The target is immunity protein 53 of a polymorphic toxin system from Actinoplanes xinjiangensis: MRYLIFFETPDGGWRVPRQTLMTRLSTDWPGATLVPAAEMGVTRQRDVGWTYAEDGADIEGWSATDGSGISLEGDDDLTARFAAWYRSLVPDGITVRFSDEMYSFDVEVPAGASPGEVAELLRTS

The starting binder is a 124-residue nanobody: QVQLVESGGSLVQPGGSLRLSCAASGRTLSRYVFGWFRQAPGKEREFVAAIFWPLADTNYADSAKGRFTLSRDNTKNTVYLQMNSLKPDDTAVYYCAAGTPGSNPMDPEKAQYWGQGTQVTVSS

The two are predicted to dock like this:
Amino acid sequence: MRYLIFFETPDGGWRVPRQTLMTRLSTDWPGATLVPAAEMGVTRQRDVGWTYAEDGADIEGWSATDGSGISLEGDDDLTARFAAWYRSLVPDGITVRFSDEMYSFDVEVPAGASPGEVAELLRTS
Amino acid sequence: QVQLVESGGSLVQPGGSLRLSCAASGRTLSRYVFGWFRQAPGKEREFVAAIFWPLADTNYADSAKGRFTLSRDNTKNTVYLQMNSLKPDDTAVYYCAAGTPGSNPMDPEKAQYWGQGTQVTVSS
Repeated sequence: MRYLIFFETPDGGWRVPRQTLMTRLSTDWPGATLVPAAEMGVTRQRDVGWTYAEDGADIEGWSATDGSGISLEGDDDLTARFAAWYRSLVPDGITVRFSDEMYSFDVEVPAGASPGEVAELLRTS
Repeated sequence: QVQLVESGGSLVQPGGSLRLSCAASGRTLSRYVFGWFRQAPGKEREFVAAIFWPLADTNYADSAKGRFTLSRDNTKNTVYLQMNSLKPDDTAVYYCAAGTPGSNPMDPEKAQYWGQGTQVTVSS
């Protein structure tokens, strides 16, 4: 199942800066591996791609070129942890959505939400 | 209250190109997923391509892959379908569709909003 973590950009197109995302991936997720652009597909809609594995679970992520959010596919607990992490990179005043690609699951991620709180949203929604 | 207006359909020769536009009015598209569908005479409406507006991620039907490209313009609330290497089998009325979270624009029965359509004819 692919999940989307995204925010509605207000005026001026604020985004998580590309360099911030890359630095925080390496710092907060030791062992995360960047995916070469040629392996992410043929479209220009995907900017930064990564994989991460931990204790037999894995996840793949990528960021949108226009900065509107990230996509995650893999283990559900890793998904919740990455979603909470990404939320922490976005200013508190910006609403962050967490949905599946079929939009059958669609919730807000509160500012300051812990990985456990996001995992609970995923389980109960 | 969303209205979708397609434009850009015309007559072209096989191997030619067209760009279709779908402009939304009444609301921003920040929470919508767009889809393009087409219907040839005597056939059911079929999926062509979809764009997930939040991330601009795209999906294509097998018949469209490699020839058609979706894109979006956030400032104009518009989605574009670039169609290259057109074939007579691409002749159809092309419809833009949109849905909110909880709908699946790749399924025509789940789309919430539809345009009126624009005719594409590929013929010598």

The target site combines strand residues, including Leu4, Phe6, Ala64 and Arg97, with loop residues, including Arg2, Glu8, Gln45, Ser68 and the stretch from Glu101 to Asp106. Numbering is sequential along each chain and follows no antibody scheme. Every structure and binding outcome here is computed, not measured. The starting nanobody has no reliably predicted placement on the target.

## Mutant 1

Assuming the binder acquires D57N in CDR2 and P101F in CDR3, the complex is predicted to be about as stable as before. Removing a charge and adding an aromatic ring leaves the placement uncertain, with no contacts to interpret. The starting design stays.

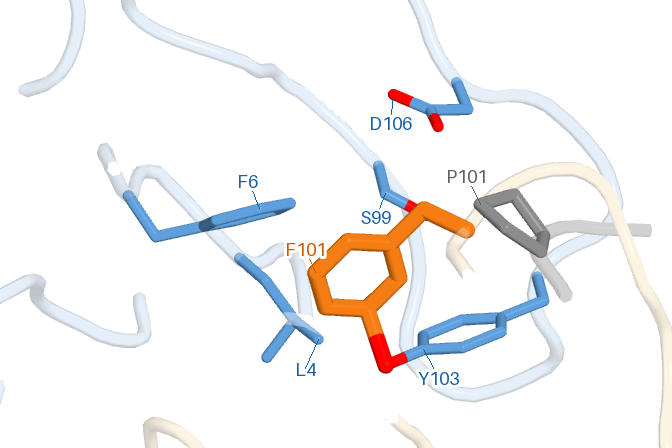
P101F is shown with target Phe6, Tyr103 and Asp106, with the old side chain gray, the new one orange and target residues blue. Only one of the repeated predictions is pictured each time, with dashes for its possible hydrogen bonds; the text goes by what most predictions agree on, which may be fewer bonds.

## Mutant 2

If V33P in CDR1 and D57W in CDR2 are applied, predicted binding goes down. Proline restricts the backbone and tryptophan adds bulk, but neither design docks convincingly, so contacts cannot explain the drop. Both mutations are discarded.

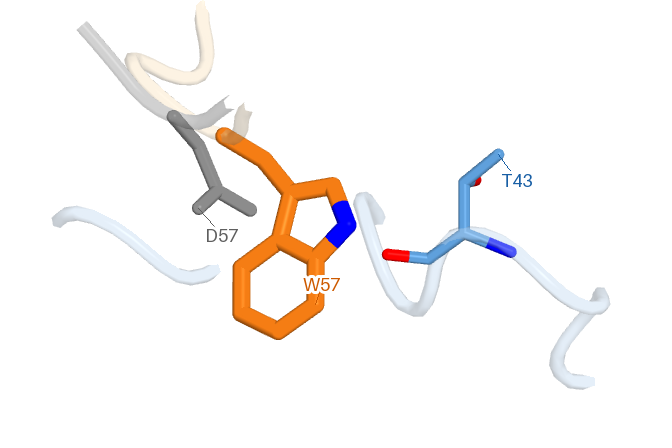
D57W is shown with target Thr43, the old binder overlaid on the new pose.

## Mutant 3

In terms of predicted binding, the CDR3 combination P101V, N104S and E109A is a large improvement over the start. The nanobody now takes a defined position. Its Val101 packs against target Tyr103 and Asp106, and its Ser104 forms a backbone-to-backbone hydrogen bond with Tyr103. Binder Ala109 makes no consistent contact.

Replacing a rigid proline and shortening residue 104 may let CDR3 pair with the target loop, though no mutation is isolated. All three carry forward.

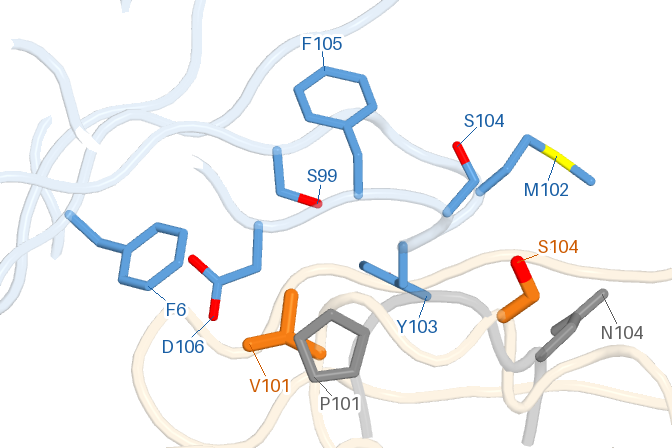
P101V and N104S are shown with target Phe6 and Met102 through Asp106.

## Mutant 4

Assuming the binder acquires N59R in CDR2 and G102L in CDR3, the modelled complex is far less stable. In the best design so far, Asn59 hydrogen-bonds to target Tyr103 and the Glu101 backbone, while Gly102 pairs backbones with Tyr103. The mutant has no dependable placement, perhaps because larger side chains crowd these close polar contacts. Neither is kept.

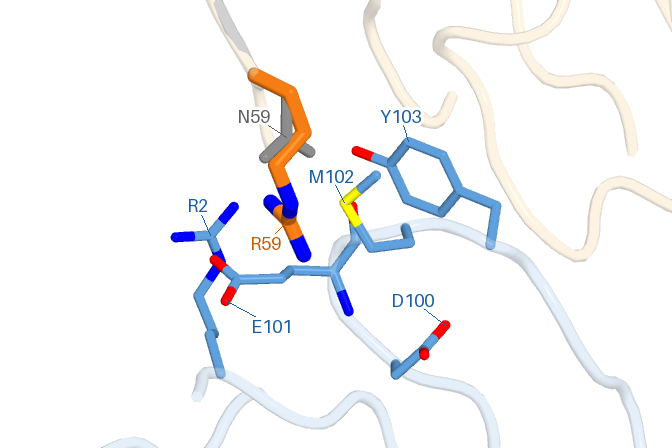
N59R is overlaid on the earlier pose, with target Arg2, Glu101 and Tyr103.

## Mutant 5

If R31S in CDR1 and P54W in CDR2 are applied, predicted binding goes up. Binder Ser31 only grazes target Glu8, giving up the salt bridge of Arg31. Binder Pro54 offers just a backbone hydrogen bond to target Ser68, whereas Trp54 lies against Phe7, Glu8, Arg15 and Ser68 and hydrogen-bonds to Ser68 and the Phe7 backbone.

Elsewhere, binder Phe52 and Leu55 lose target Leu4, and Leu55 also loses Gly69. The broad indole surface plausibly outweighs these losses, but the two mutations cannot be separated. Both carry forward.

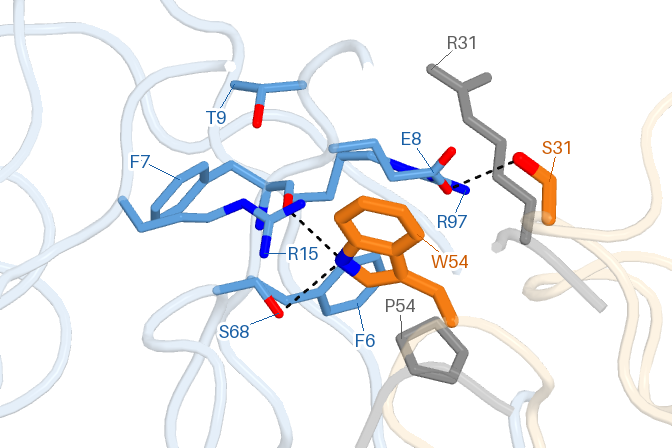
P54W and R31S are shown with target Phe7, Glu8, Arg15 and Ser68.

## Mutant 6

In terms of predicted binding, G102F with S104I is a large step backward from the best design so far. Binder Gly102 and Ser104 both hydrogen-bond through their backbones to the backbone of target Tyr103. Bulky replacements may block that close approach, and the mutant finds no clear position. It is dropped.

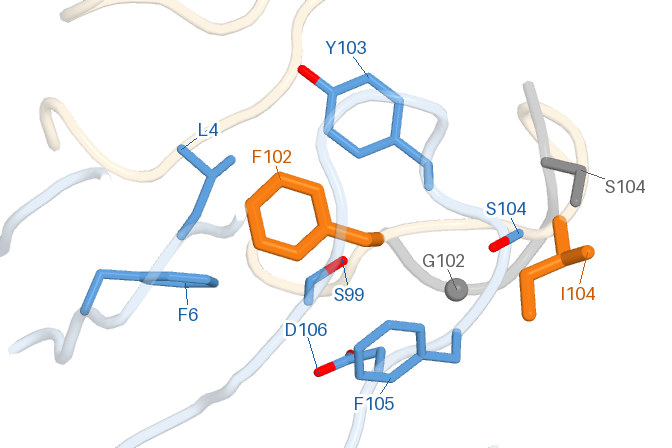
G102F and S104I are shown with target Tyr103 through Asp106.

## Mutant 7

With A56S and G102F, the complex is expected to be far less stable. Beforehand, Ala56 in CDR2 rests against target Gln45 and Gly102 bonds to the target Tyr103 backbone. Afterward, the docking is unresolved. Phenylalanine at 102 is again a suspect, although the added hydroxyl at 56 may contribute. Neither mutation stays.

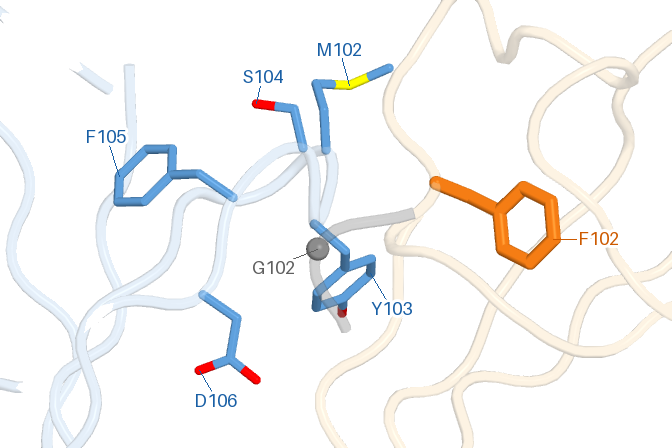
G102F is overlaid on the earlier pose, with target Met102 through Asp106.

## Mutant 8

If D57N and V101F are applied, predicted binding falls sharply. Binder Asp57 forms a salt bridge with target Arg2, touches Leu4 and hydrogen-bonds to Tyr103, while binder Val101 sits against Tyr103 and Asp106. Asparagine cannot supply the charge, and phenylalanine may overfill the valine's space. The mutant lacks a reliable placement and is set aside.

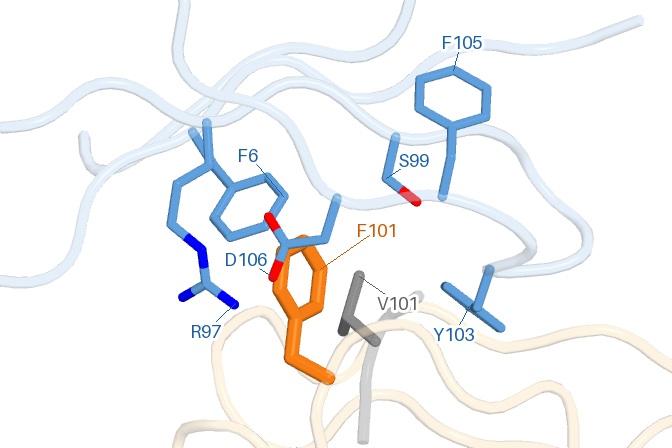
V101F is overlaid on the earlier pose, with target Phe6, Tyr103 and Asp106.

## Mutant 9

For predicted binding, V33P with P105A is a major setback. Val33 in CDR1 and Pro105 in CDR3 both pack against target Tyr103. Adding one proline and removing another could reshape both loops around that ring, though the mutant's position is too uncertain to tell. Both original residues remain.

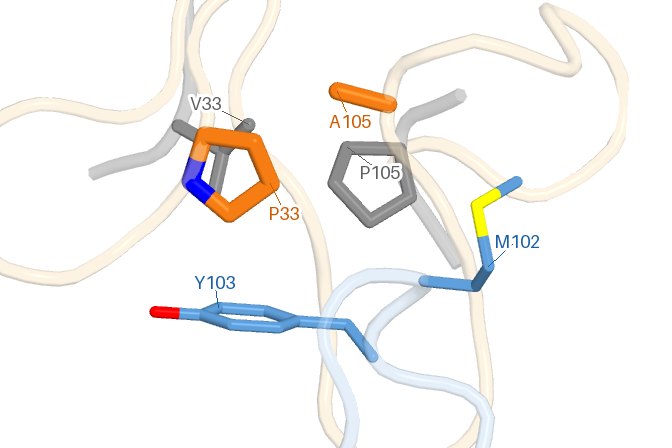
V33P and P105A are shown with target Met102 and Tyr103.

## Mutant 10

Assuming the binder acquires F52L and G102S, the computed complex is much less stable. Phe52 in CDR2 touches both target Phe6 and Tyr103, an aromatic pair that leucine may bridge poorly. Serine may also disfavor the backbone shape that lets binder Gly102 bond to Tyr103. No clear binding mode emerges, and the mutant is discarded.

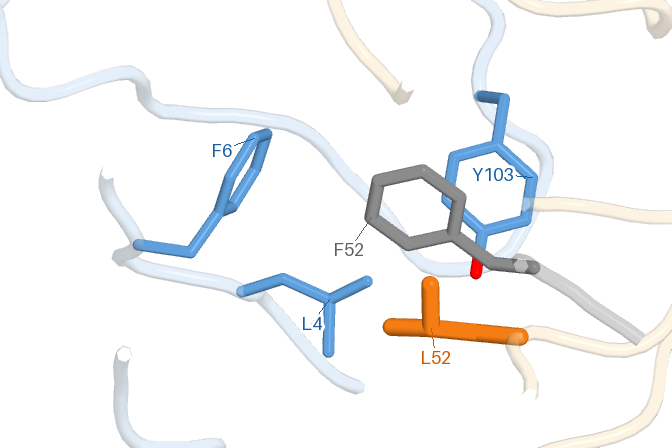
F52L is shown with target Leu4, Phe6 and Tyr103.

## Mutant 11

If F52Y and A56Y are applied, predicted binding drops steeply. The first adds a hydroxyl where binder Phe52 meets target Phe6 and Tyr103, and the second puts a large ring where a methyl group meets target Gln45. A buried polar group or crowding could explain why the docking becomes uncertain. Neither is kept.

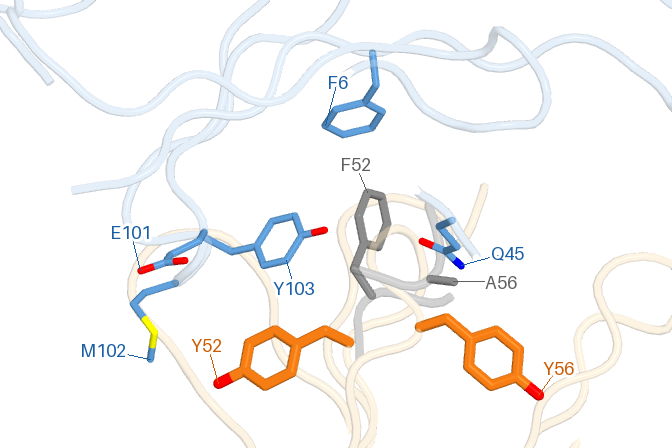
F52Y and A56Y are shown with target Phe6, Gln45 and Tyr103.

## Mutant 12

In terms of modelled binding, V33L with L55N is a large step backward. Leucine lengthens the binder side chain facing target Tyr103, while asparagine puts an amide where Leu55 in CDR2 contacts target Phe6 and Ser68. Either could spoil the nonpolar fit. The mutant has no settled position and is dropped.

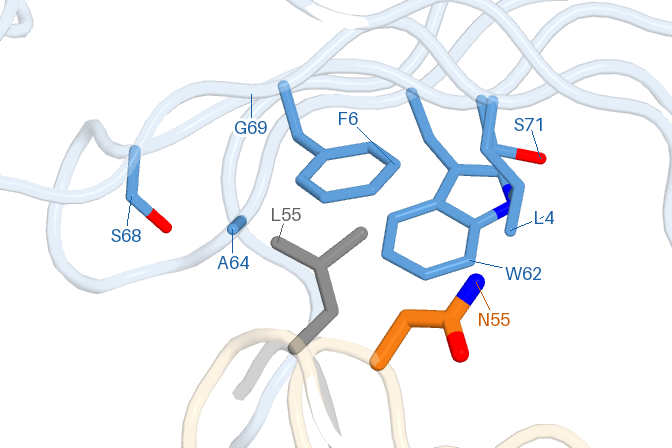
L55N is shown with target Leu4, Phe6, Ala64 and Ser68.

## Mutant 13

With F52W and L55F, the complex is predicted to be far less stable. Binder Phe52 and Leu55 share target Phe6 and also reach Tyr103 and Ser68, respectively. Both replacements stay hydrophobic, yet no trustworthy placement remains, suggesting that space here is limited. The best design so far is unchanged.

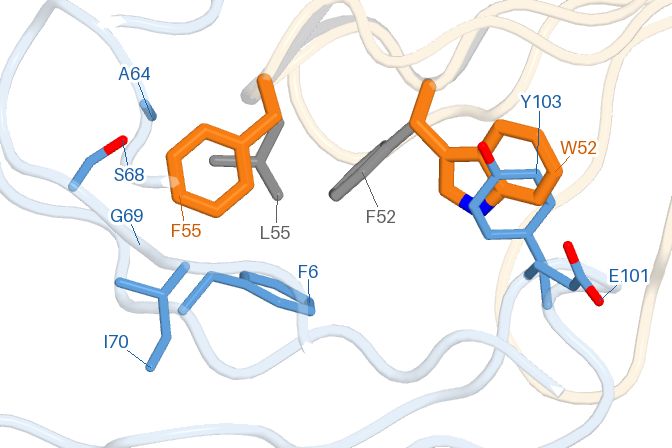
L55F and F52W are overlaid on the earlier pose, with target Phe6, Ser68 and Tyr103.

## Mutant 14

If W54L and S104G are applied, predicted binding goes up. Binder Leu54 gives up the tryptophan's hydrogen bonds and wider reach, and packs against target Phe6 and Glu8. Binder Gly104 keeps the backbone bond to target Tyr103, which needs no side chain.

Binder Leu55 now reaches target Leu4 and Ala64, and binder Ser31 hydrogen-bonds to target Arg97. In exchange, binder Asn59 loses its bonds to target Arg2 and Tyr103, and Val101 leaves target Asp106. The smaller residues may let CDR2 settle better onto the strands, though neither earns the credit alone. Both carry forward.

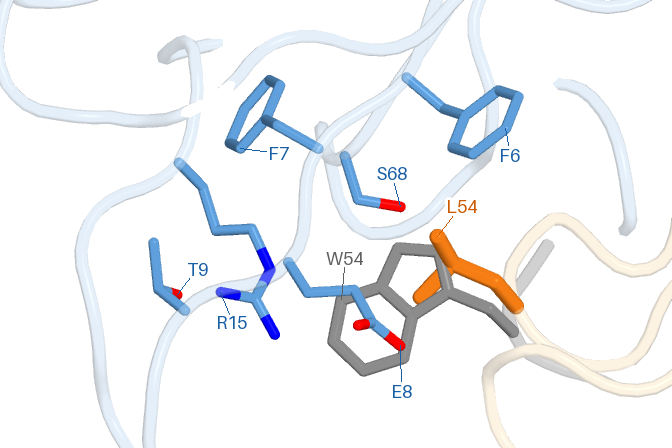
W54L is shown with target Phe6, Phe7, Glu8 and Ser68.

## Mutant 15

For predicted binding, V101L with G102S is a large loss against the best design so far. Binder Leu101 keeps the valine's contacts with target Phe6 and Tyr103 and adds Ser99 and Asp106. Binder Ser102, however, touches Asp106 instead of bonding to the Tyr103 backbone.

The hydrogen bonds from binder Ser31 to target Arg97 and from the binder Asp57 side chain to Tyr103 also disappear, and target Ser68 contacts binder Leu54 in place of Leu55. Extra packing apparently cannot repay the lost hydrogen bonds. The mutant is discarded.

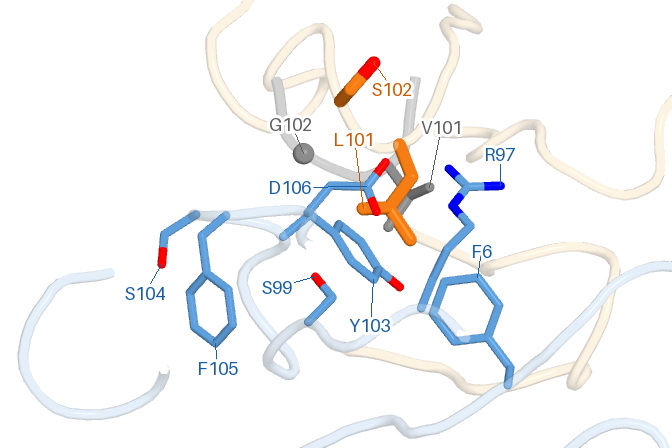
V101L and G102S are shown with target Phe6, Ser99, Tyr103 and Asp106.

## Mutant 16

Assuming the binder acquires L54A and G102F, the modelled complex is far less stable. Alanine removes much of the surface that binder Leu54 presents to target Phe6 and Glu8, and phenylalanine may obstruct the backbone pairing of residue 102 with target Tyr103. The placement becomes unreliable, and neither mutation is kept.

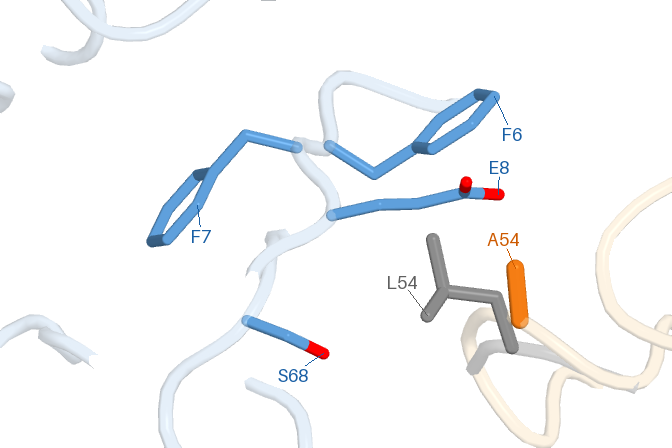
L54A is shown with target Phe6, Phe7, Glu8 and Ser68.

## What the target wants

The best design overall is mutant 14, predicted to bind far better than the start. It carries R31S, P54L, P101V, N104G and E109A: QVQLVESGGSLVQPGGSLRLSCAASGRTLSSYVFGWFRQAPGKEREFVAAIFWLLADTNYADSAKGRFTLSRDNTKNTVYLQMNSLKPDDTAVYYCAAGTVGSGPMDPAKAQYWGQGTQVTVSS

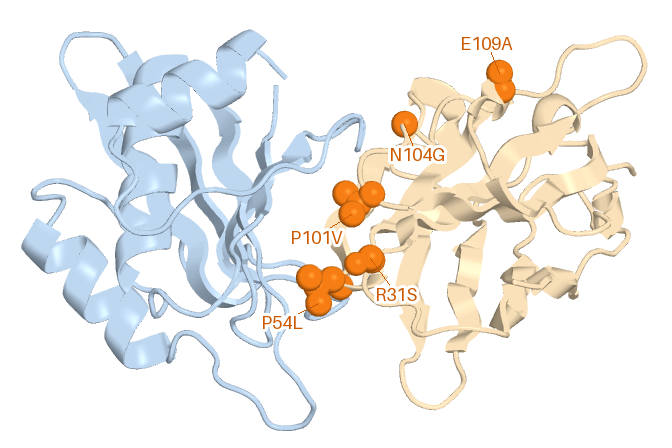
The final complex is shown with the target pale blue, the binder pale orange and side chains that differ from the start as orange spheres.

The predictions favor a binder that surrounds target Tyr103. Binder Val33, Phe52, Val101 and Met106 pack against it, while Gly102 and Gly104 hydrogen-bond to its backbone. The preferred CDR3 has a compact valine at 101, glycine at 102, and glycine or serine at 104.

Around target Phe6, they favor nonpolar side chains of fitting size: phenylalanine at binder position 52 and leucines at 54 and 55, with tryptophan also accommodated at 54. A small Ala56 meets target Gln45. Polar contacts complete the interface, pairing the binder's acidic Asp57 with target Arg2, Asn59 with the Glu101 backbone, Ser30 with Glu8, and Ser31 with Arg97.

The predictions disfavor mutants that replace binder Gly102, remove the charge at 57, alter Val33, Phe52 or Pro105, make 55 polar, or add bulk at 55, 56, 59, 101 or 104. These changes all come paired with another, so each warning is an inference, and the one about Gly102 has the most repeated support.